# Substitutions in a nanobody modelled against a PDZ domain-containing protein

The binder covered a surface formed by one face of a helix, adjacent loops and parts of the strands in a PDZ domain-containing protein from a ray-finned fish. All structures and binding changes described here were computational predictions, not experimental observations.

Target sequence: SVAEDWIIARLQGGAPWGFTLQGGLEHGESLIISKVEEGGKADSLEQPLRVGDEIVIINDIELTGYRQEAIALIKGSYKTLQLTVRRYALAPFSKHEGLQAHSNINHKK

Starting nanobody (VHH) sequence: QVQLQESGGGLVQPGGSLRLSCAASGRTISTYNMSWFRQAPGKEREFVAVAGAGGRPTFYADSVQGRFTVSRDDAKNTVYLQMNSLKPEDTAVYYCAIGERTRSGGILVYWGQGTQVTVSA

The two are predicted to dock like this:
């Protein structure tokens, strides 16, 4: 992957942050953003978080991949929260309408 | 390349204390965050605590907040978990872990071999 796969989201103003997590090593899965609340803090960034983003670093702490760890770090964040996520690009030559609205179904499992 | 070895586990009565150590070799840990996890028989591995490097904060799972303290001694390449007020539900194999950022933007996680903690009357 290249540097474009890494997005740093800096959220301000305290919870609610406007996103939901899914997955994690508790379930043998990547830890991903499963929902971004319309108009919430995560949605309102200059470069918004998106469904399917894989969370890898919280407040400069590299995650082991467990959702429990991520939740503890997020709960410990009062006024600011920094996330580093990995975002996977779709292959353009195979893009069909079925992927545009439903691509997160295969990423969620 | 990094190897992690936990020690200090044992059998202890409820209300007692234990201090776990995680010694690292093959790499200096002073710039790495160090995590503790545990796994009880038949259960999924669960997060316990993380010791941030370089003045970064520590964080604890709710189930151990106020009873467990994580610390580090970077000169000895070792991280510790002080466990007080132990309960039978703390019975588990305890693991330490290091997450390492890769050049490609991922995280590679190294796990220790674990040390058994048993809390029973």
């Amino acid at each position: 992957s290249v540097a474009e796969d890494w997005i740093i989201a800096r959220l301000q103003g305290g919870a609610p942050w406007g996103f939901t997590l899914q997955g994690g090593l508790e379930h043998g899965e990547s830890l991903i953003i499963s929902k971004v609340e319309e108009g919430g803090k995560a949605d309102s960034l200059e470069q918004p978080l998106r469904v399917g983003d894989e969370i890898v670093i919280i407040n400069d702490i590299e995650l082991t991949g467990y959702r429990q760890e991520a939740i503890a770090l997020i709960k410990g964040s009062y006024k600011t929260l920094q996330l580093t996520v990995r975002r996977y690009a779709l292959a353009p030559f195979s893009k069909h309408e079925g992927l545009q609205a439903h691509s997160n179904i295969n990423h969620k499992k | 390349q990094v190897q992690l070895q936990e020690s200090g586990g044992g059998l202890v009565q409820p209300g007692g204390s234990l201090r776990l150590s995680c010694a690292a070799s093959g790499r200096t840990i002073s710039t790495y965050n160090m995590s503790w996890f545990r796994q009880a028989p038949g259960k999924e591995r669960e997060f316990v605590a993380v010791a941030g490097a370089g003045g970064r904060p520590t964080f604890y799972a709710d189930s151990v907040q106020g009873r467990f303290t994580v610390s580090r001694d970077d000169a000895k390449n070792t991280v510790y978990l002080q466990m007080n007020s132990l309960k039978p539900e703390d019975t588990a194999v305890y693991y330490c872990a290091i997450g390492e950022r890769t050049r490609s933007g991922g995280i590679l996680v190294y796990w220790g071999q674990g040390t058994q903690v048993t809390v029973s009357a």

Residues were numbered sequentially along each chain, without an antibody numbering scheme.

In the starting model, the binder's CDR1 and CDR3 met the target loop carrying D60, I61 and E62, while CDR2 lay across D60, I61 and the helix residues L73 and G76. Framework residues F37, R45, F47 and W111 together covered target T64, Y66, Q68, E69 and A72, and framework D62 formed a salt bridge with target K75. Each variant was built on and compared with the best design so far, termed the incumbent.

## 1. T58->N/S104->M

The T58->N/S104->M variant was dropped, as it was predicted to bind worse than the starting design. Neither T58 in CDR2 nor S104 in CDR3 had made steady contact with the target, yet the variant could not be placed with confidence. The contacts did not explain the loss.

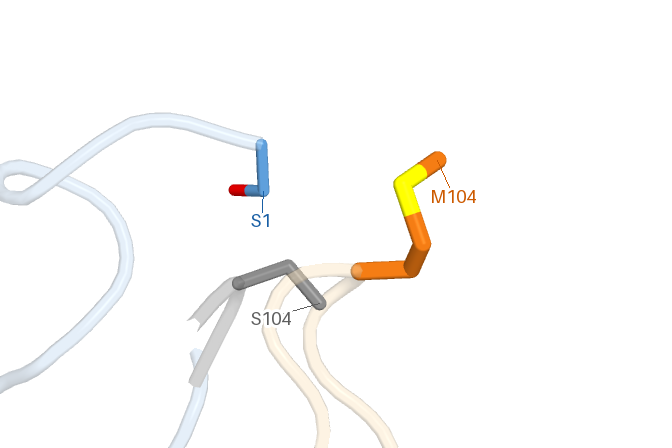
S104->M near target S1, with the variant overlaid on the earlier pose (in close-ups, the old side chain is gray, the new one orange and target residues blue). The close-ups each come from a single predicted structure, whose polar contacts are dashed; the description keeps to bonds found in a majority of the models.

## 2. R56->Y/R101->V

The R56->Y/R101->V variant was expected to bind far less tightly than the incumbent, and no reliable pose emerged. In CDR2, R56 had rested against target D60. In CDR3, R101 had packed against target I57 and E62 and formed salt bridges with D60 and E62. Removing two positive charges beside this acidic loop was the likely cost, although the substitutions were not separated.

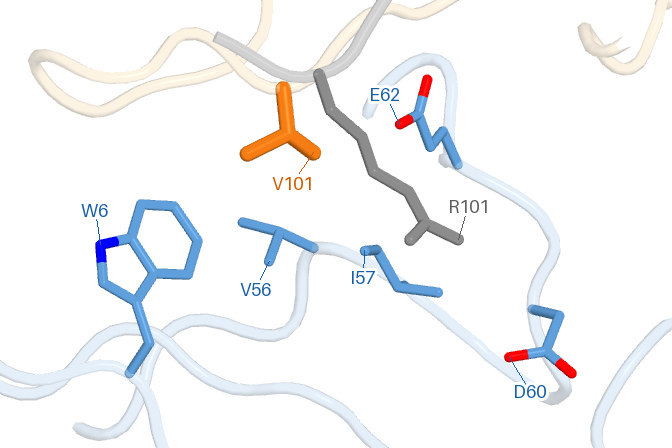
R101->V with target W6, V56, I57, D60 and E62.

## 3. R101->P

The R101->P variant was predicted to bind far less avidly than the incumbent, and its placement was uncertain. Proline has neither the reach nor the charge to replace arginine's salt bridges to target D60 and E62, and it may also have constrained the CDR3 backbone.

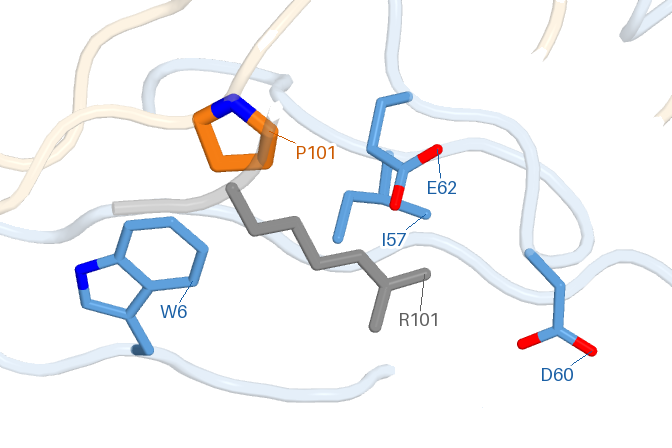
R101->P with target W6, I57, D60 and E62.

## 4. R101->N

Prediction placed R101->N far below the incumbent, again without a dependable pose. Asparagine can donate hydrogen bonds, but it is short and neutral. Together with the valine and proline variants, this suggested that binder position 101 needed a long, positively charged side chain to reach both target carboxylates.

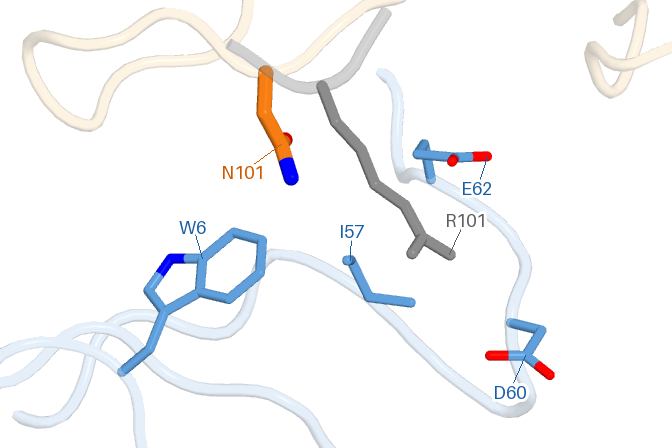
R101->N overlaid on the earlier pose, with target W6, I57, D60 and E62.

## 5. V50->W

For V50->W, the computed outcome was much looser binding than the incumbent's. V50 in CDR2 had packed against target I61, and the tryptophan variant found no well-defined position on the target. The large indole ring probably did not fit a space that suited a compact aliphatic side chain.

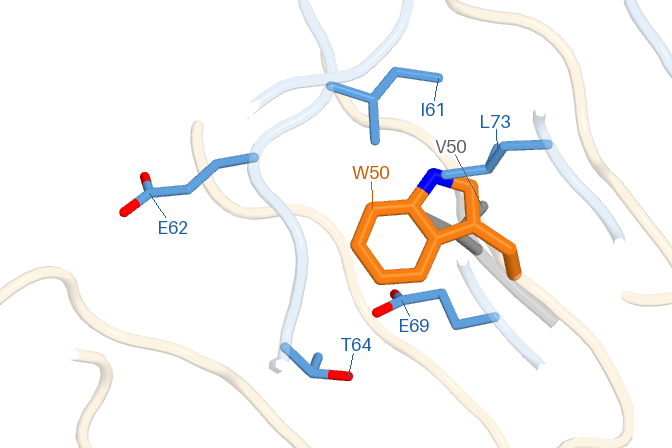
V50->W with target I61, E62, T64, E69 and L73.

## 6. N33->S

The N33->S variant was kept as the new incumbent, being predicted to bind far better. N33 in CDR1 had packed against target I61 and hydrogen-bonded to E62 and the backbone of D60. Serine retained only the I61 contact.

Elsewhere, binder R56 gained a salt bridge with target E62, binder R101 packed against target W6, and binder I107 reached target V56. Binder S35 lost its hydrogen bond to target E69, and binder F47 its packing against target Q68. The smaller side chain may have let the surrounding loops settle more favorably, outweighing the lost bonds.

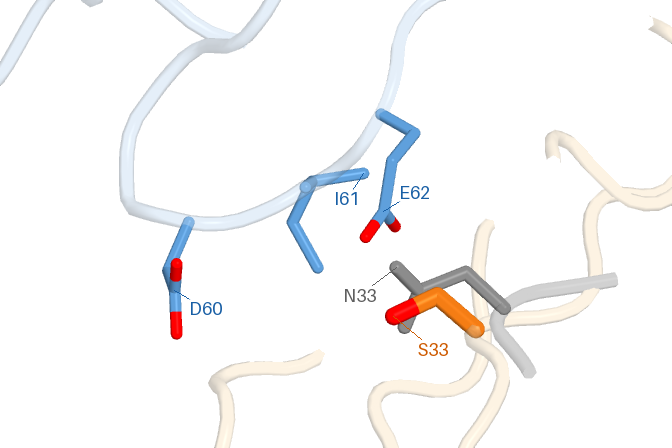
N33->S with target D60, I61 and E62.

## 7. S33->D/S104->R

The S33->D/S104->R variant was expected to bind far less tightly than the incumbent and could not be positioned reliably. Binder S33 had packed against target I61, while binder S104 had only grazed target E4 and R86. Aspartate may have been repelled by target D60 and E62, and arginine by target R86, but neither effect was isolated.

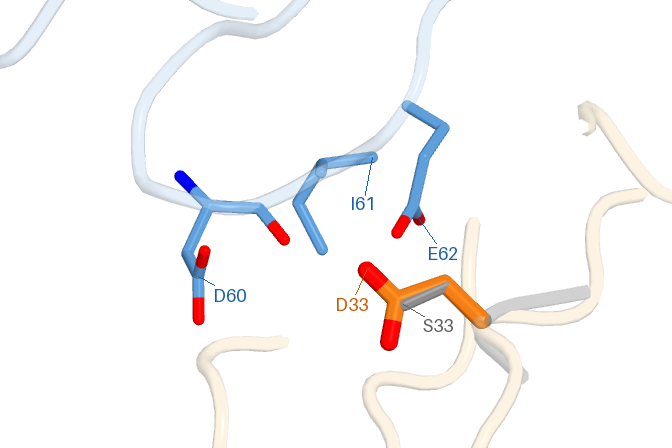
S33->D overlaid on the earlier pose, with target D60, I61 and E62.

## 8. G99->L

The G99->L variant was predicted to bind far less avidly than the incumbent. G99 in CDR3 had made only marginal contact with target E62. With leucine, the binder adopted a different pose, in which L99 packed against target L25. The original arrangement probably left little room for a side chain here.

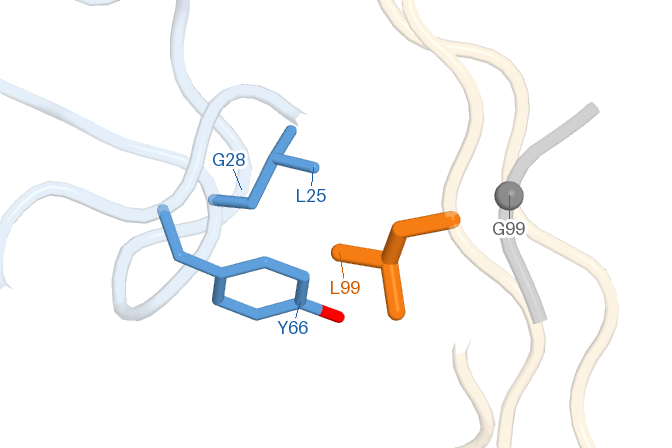
G99->L with target L25, G28 and Y66, the earlier binder being overlaid on the new pose.

## 9. G106->P

Prediction placed G106->P far below the incumbent, with no trustworthy pose. G106 in CDR3 had only brushed target R86, so there was little direct contact to lose. Glycine can adopt backbone angles unavailable to proline, and the substitution may have distorted the loop next to binder G105, whose backbone had hydrogen-bonded to target W6.

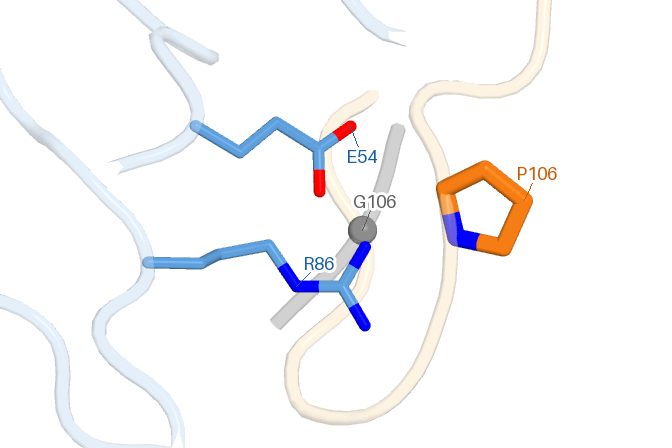
G106->P overlaid on the earlier pose, with target E54 and R86.

## 10. G106->D

For G106->D, the computed outcome was much weaker binding than the incumbent's. Aspartate turned glycine's glancing contact with target R86 into a salt bridge, and the contacts of binder S35 with target E69 and binder F47 with target Q68 were restored. However, binder R56 and R101 lost their salt bridges to target E62 and D60, respectively, and binder G105 lost its backbone hydrogen bond to target W6. As with proline, replacing the glycine seemed to disturb CDR3, at a cost the new ion pair did not repay.

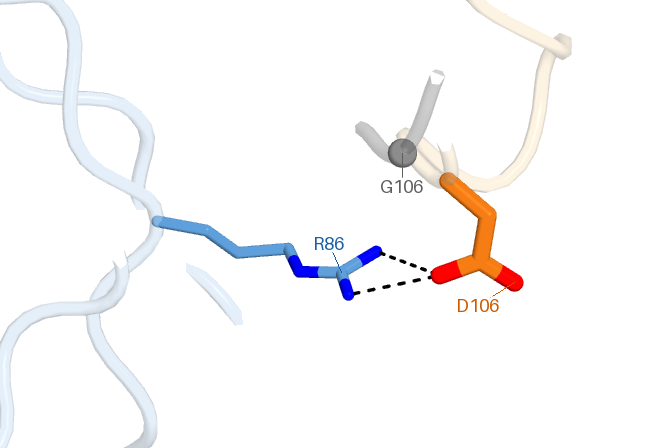
G106->D with target R86.

## 11. G99->A/S104->Y

The G99->A/S104->Y variant was dropped, with binding predicted to be far worse and the pose unresolved. Both binder residues had made only light contacts, G99 with target E62 and S104 with target E4 and R86. Crowding at position 99 would agree with the leucine result, but the bulky tyrosine could equally have been responsible.

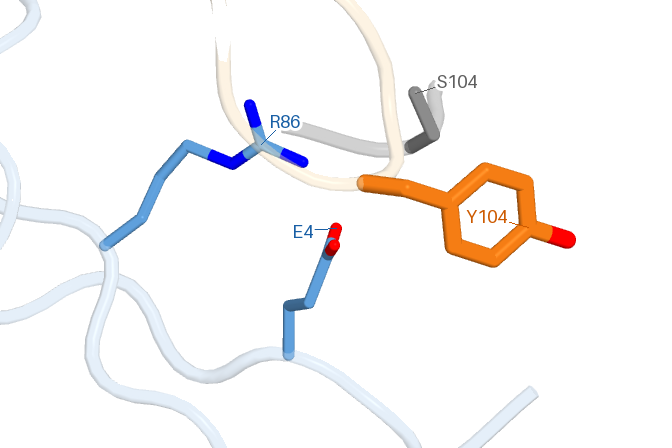
S104->Y overlaid on the earlier pose, with target E4 and R86.

## 12. T58->N/F59->Y

The T58->N/F59->Y variant was expected to bind more tightly than the incumbent and replaced it, carrying both substitutions forward alongside S33. In CDR2, F59 had packed against target N59, I61, L73 and G76. Tyrosine preserved the last three contacts and formed a hydrogen bond to target N59. Binder S35 also regained its hydrogen bond to target E69, and binder F47 its packing against target Q68.

Binder position 58 had no steady target contact as either threonine or asparagine. Tyrosine, with a ring for the hydrophobic patch and a hydroxyl for its polar rim, was therefore the more plausible source of the gain, though it was not tested alone.

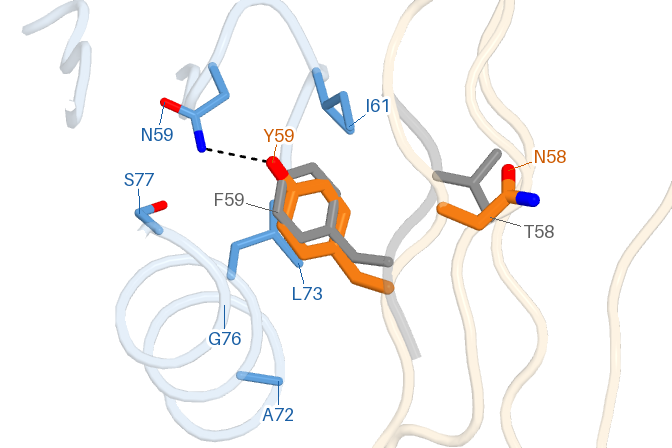
T58->N/F59->Y with target N59, I61, A72, L73, G76 and S77.

## 13. S33->P/G99->A

The S33->P/G99->A variant was predicted to bind far less avidly than the incumbent. The pose changed: binder position 33 left target I61 for T64 and Y66, and position 99 left target E62 to pack against L25. The shift toward L25 recalled G99->L and suggested that even a methyl group was unwelcome at 99, although proline in CDR1 may have contributed.

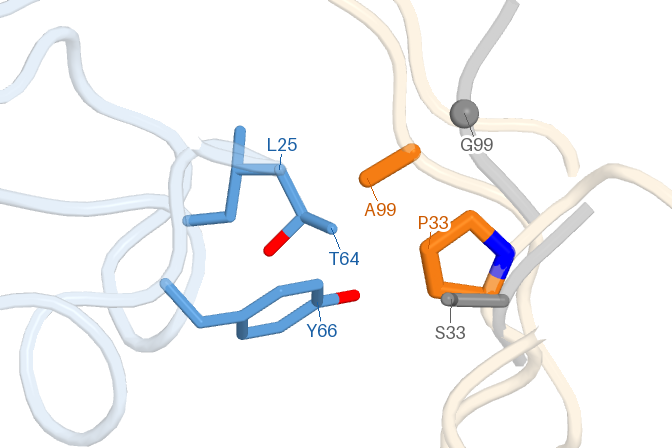
S33->P/G99->A with target L25, T64 and Y66, the earlier binder being overlaid on the new pose.

## 14. V109->S

Prediction placed V109->S below the incumbent. This CDR3 position packed against target T64 both before and after the change. Binder R101, however, lost both salt bridges and its packing against target E62, gaining only a backbone hydrogen bond to E62, while binder I107 gained contacts with target L63 and T64. The branched, nonpolar valine may have helped hold CDR3 in a shape that presented R101 to the acidic loop.

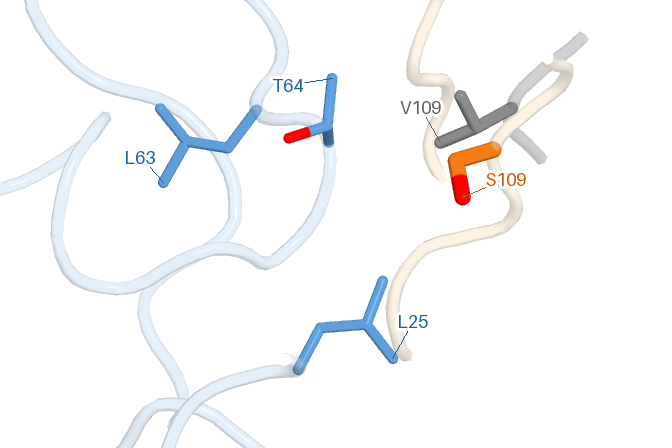
V109->S with target L25, L63 and T64.

## 15. S33->L/P57->F

For S33->L/P57->F, the computed outcome was far looser binding than the incumbent's, with no convincing pose. Binder S33 had packed against target I61, which P57 in CDR2 had only skimmed. Two larger side chains may have overcrowded the space around I61, but their individual effects remained unknown.

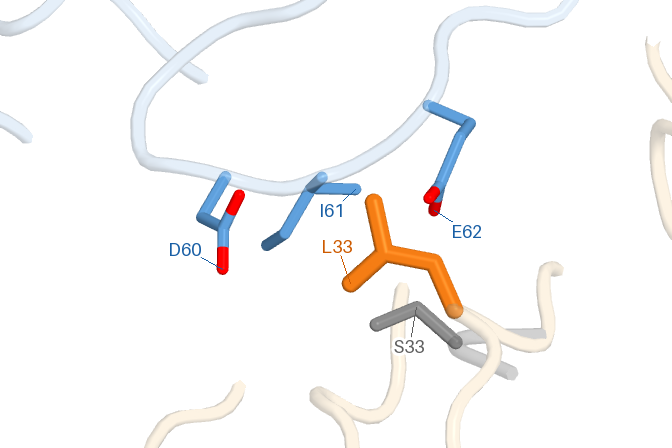
S33->L overlaid on the earlier pose, with target D60, I61 and E62.

## 16. Y59->R/G106->P

The Y59->R/G106->P variant was dropped, as it was predicted to bind far worse and could not be placed reliably. Binder Y59 had hydrogen-bonded to target N59 and covered I61, L73 and G76, a largely nonpolar patch unlikely to suit arginine. Binder G106 had lightly touched target W6 and R86. Because G106->P alone had already caused a large predicted loss, arginine's share could not be judged.

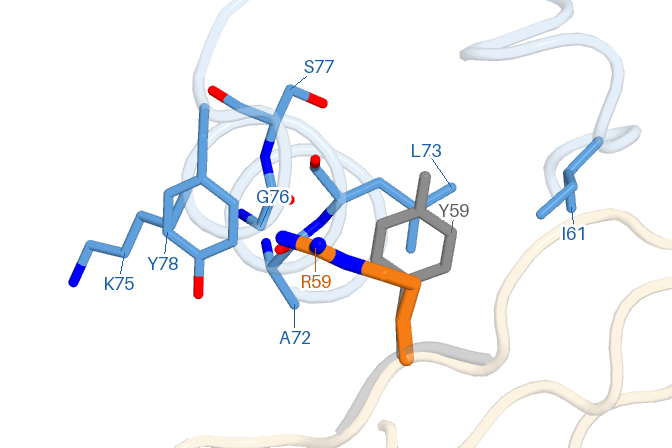
Y59->R overlaid on the earlier pose, with target I61, A72, L73, K75, G76, S77 and Y78.

## Final design and the preferences of the target

The best design overall was variant 12, carrying N33->S/T58->N/F59->Y. It was predicted to bind far better than the starting nanobody, and its interface was modelled with confidence.

Final sequence: QVQLQESGGGLVQPGGSLRLSCAASGRTISTYSMSWFRQAPGKEREFVAVAGAGGRPNYYADSVQGRFTVSRDDAKNTVYLQMNSLKPEDTAVYYCAIGERTRSGGILVYWGQGTQVTVSA

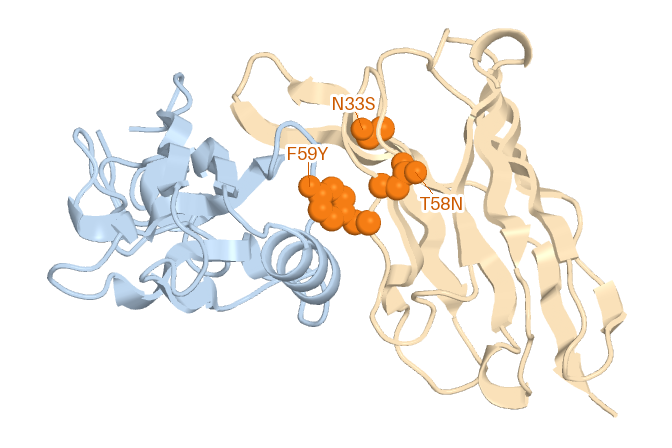
The final complex, with the target in pale blue, the binder in pale orange and side chains differing from the start as orange spheres.

The predictions favored a long, positively charged side chain at binder position 101, where arginine paired with target D60 and E62. Around target I61, they favored a small serine at 33, a compact valine at 50 and, with less direct evidence, a tyrosine at 59 that covered the helix and hydrogen-bonded to target N59. In CDR3, they favored glycine at 99 and 106 and valine at 109, probably to maintain a loop whose backbone at 104 and 105 bonded to target R86 and, from 105, W6. The framework contacts, including binder F37, F47 and W111 on the target surface from T64 to A72 and binder D62 opposite target K75, persisted but were never tested by substitution.

The predictions argued against removing the charge at binder position 101, adding bulk near target I61, or replacing the CDR3 glycines at 99 and 106, even where doing so offered a new salt bridge.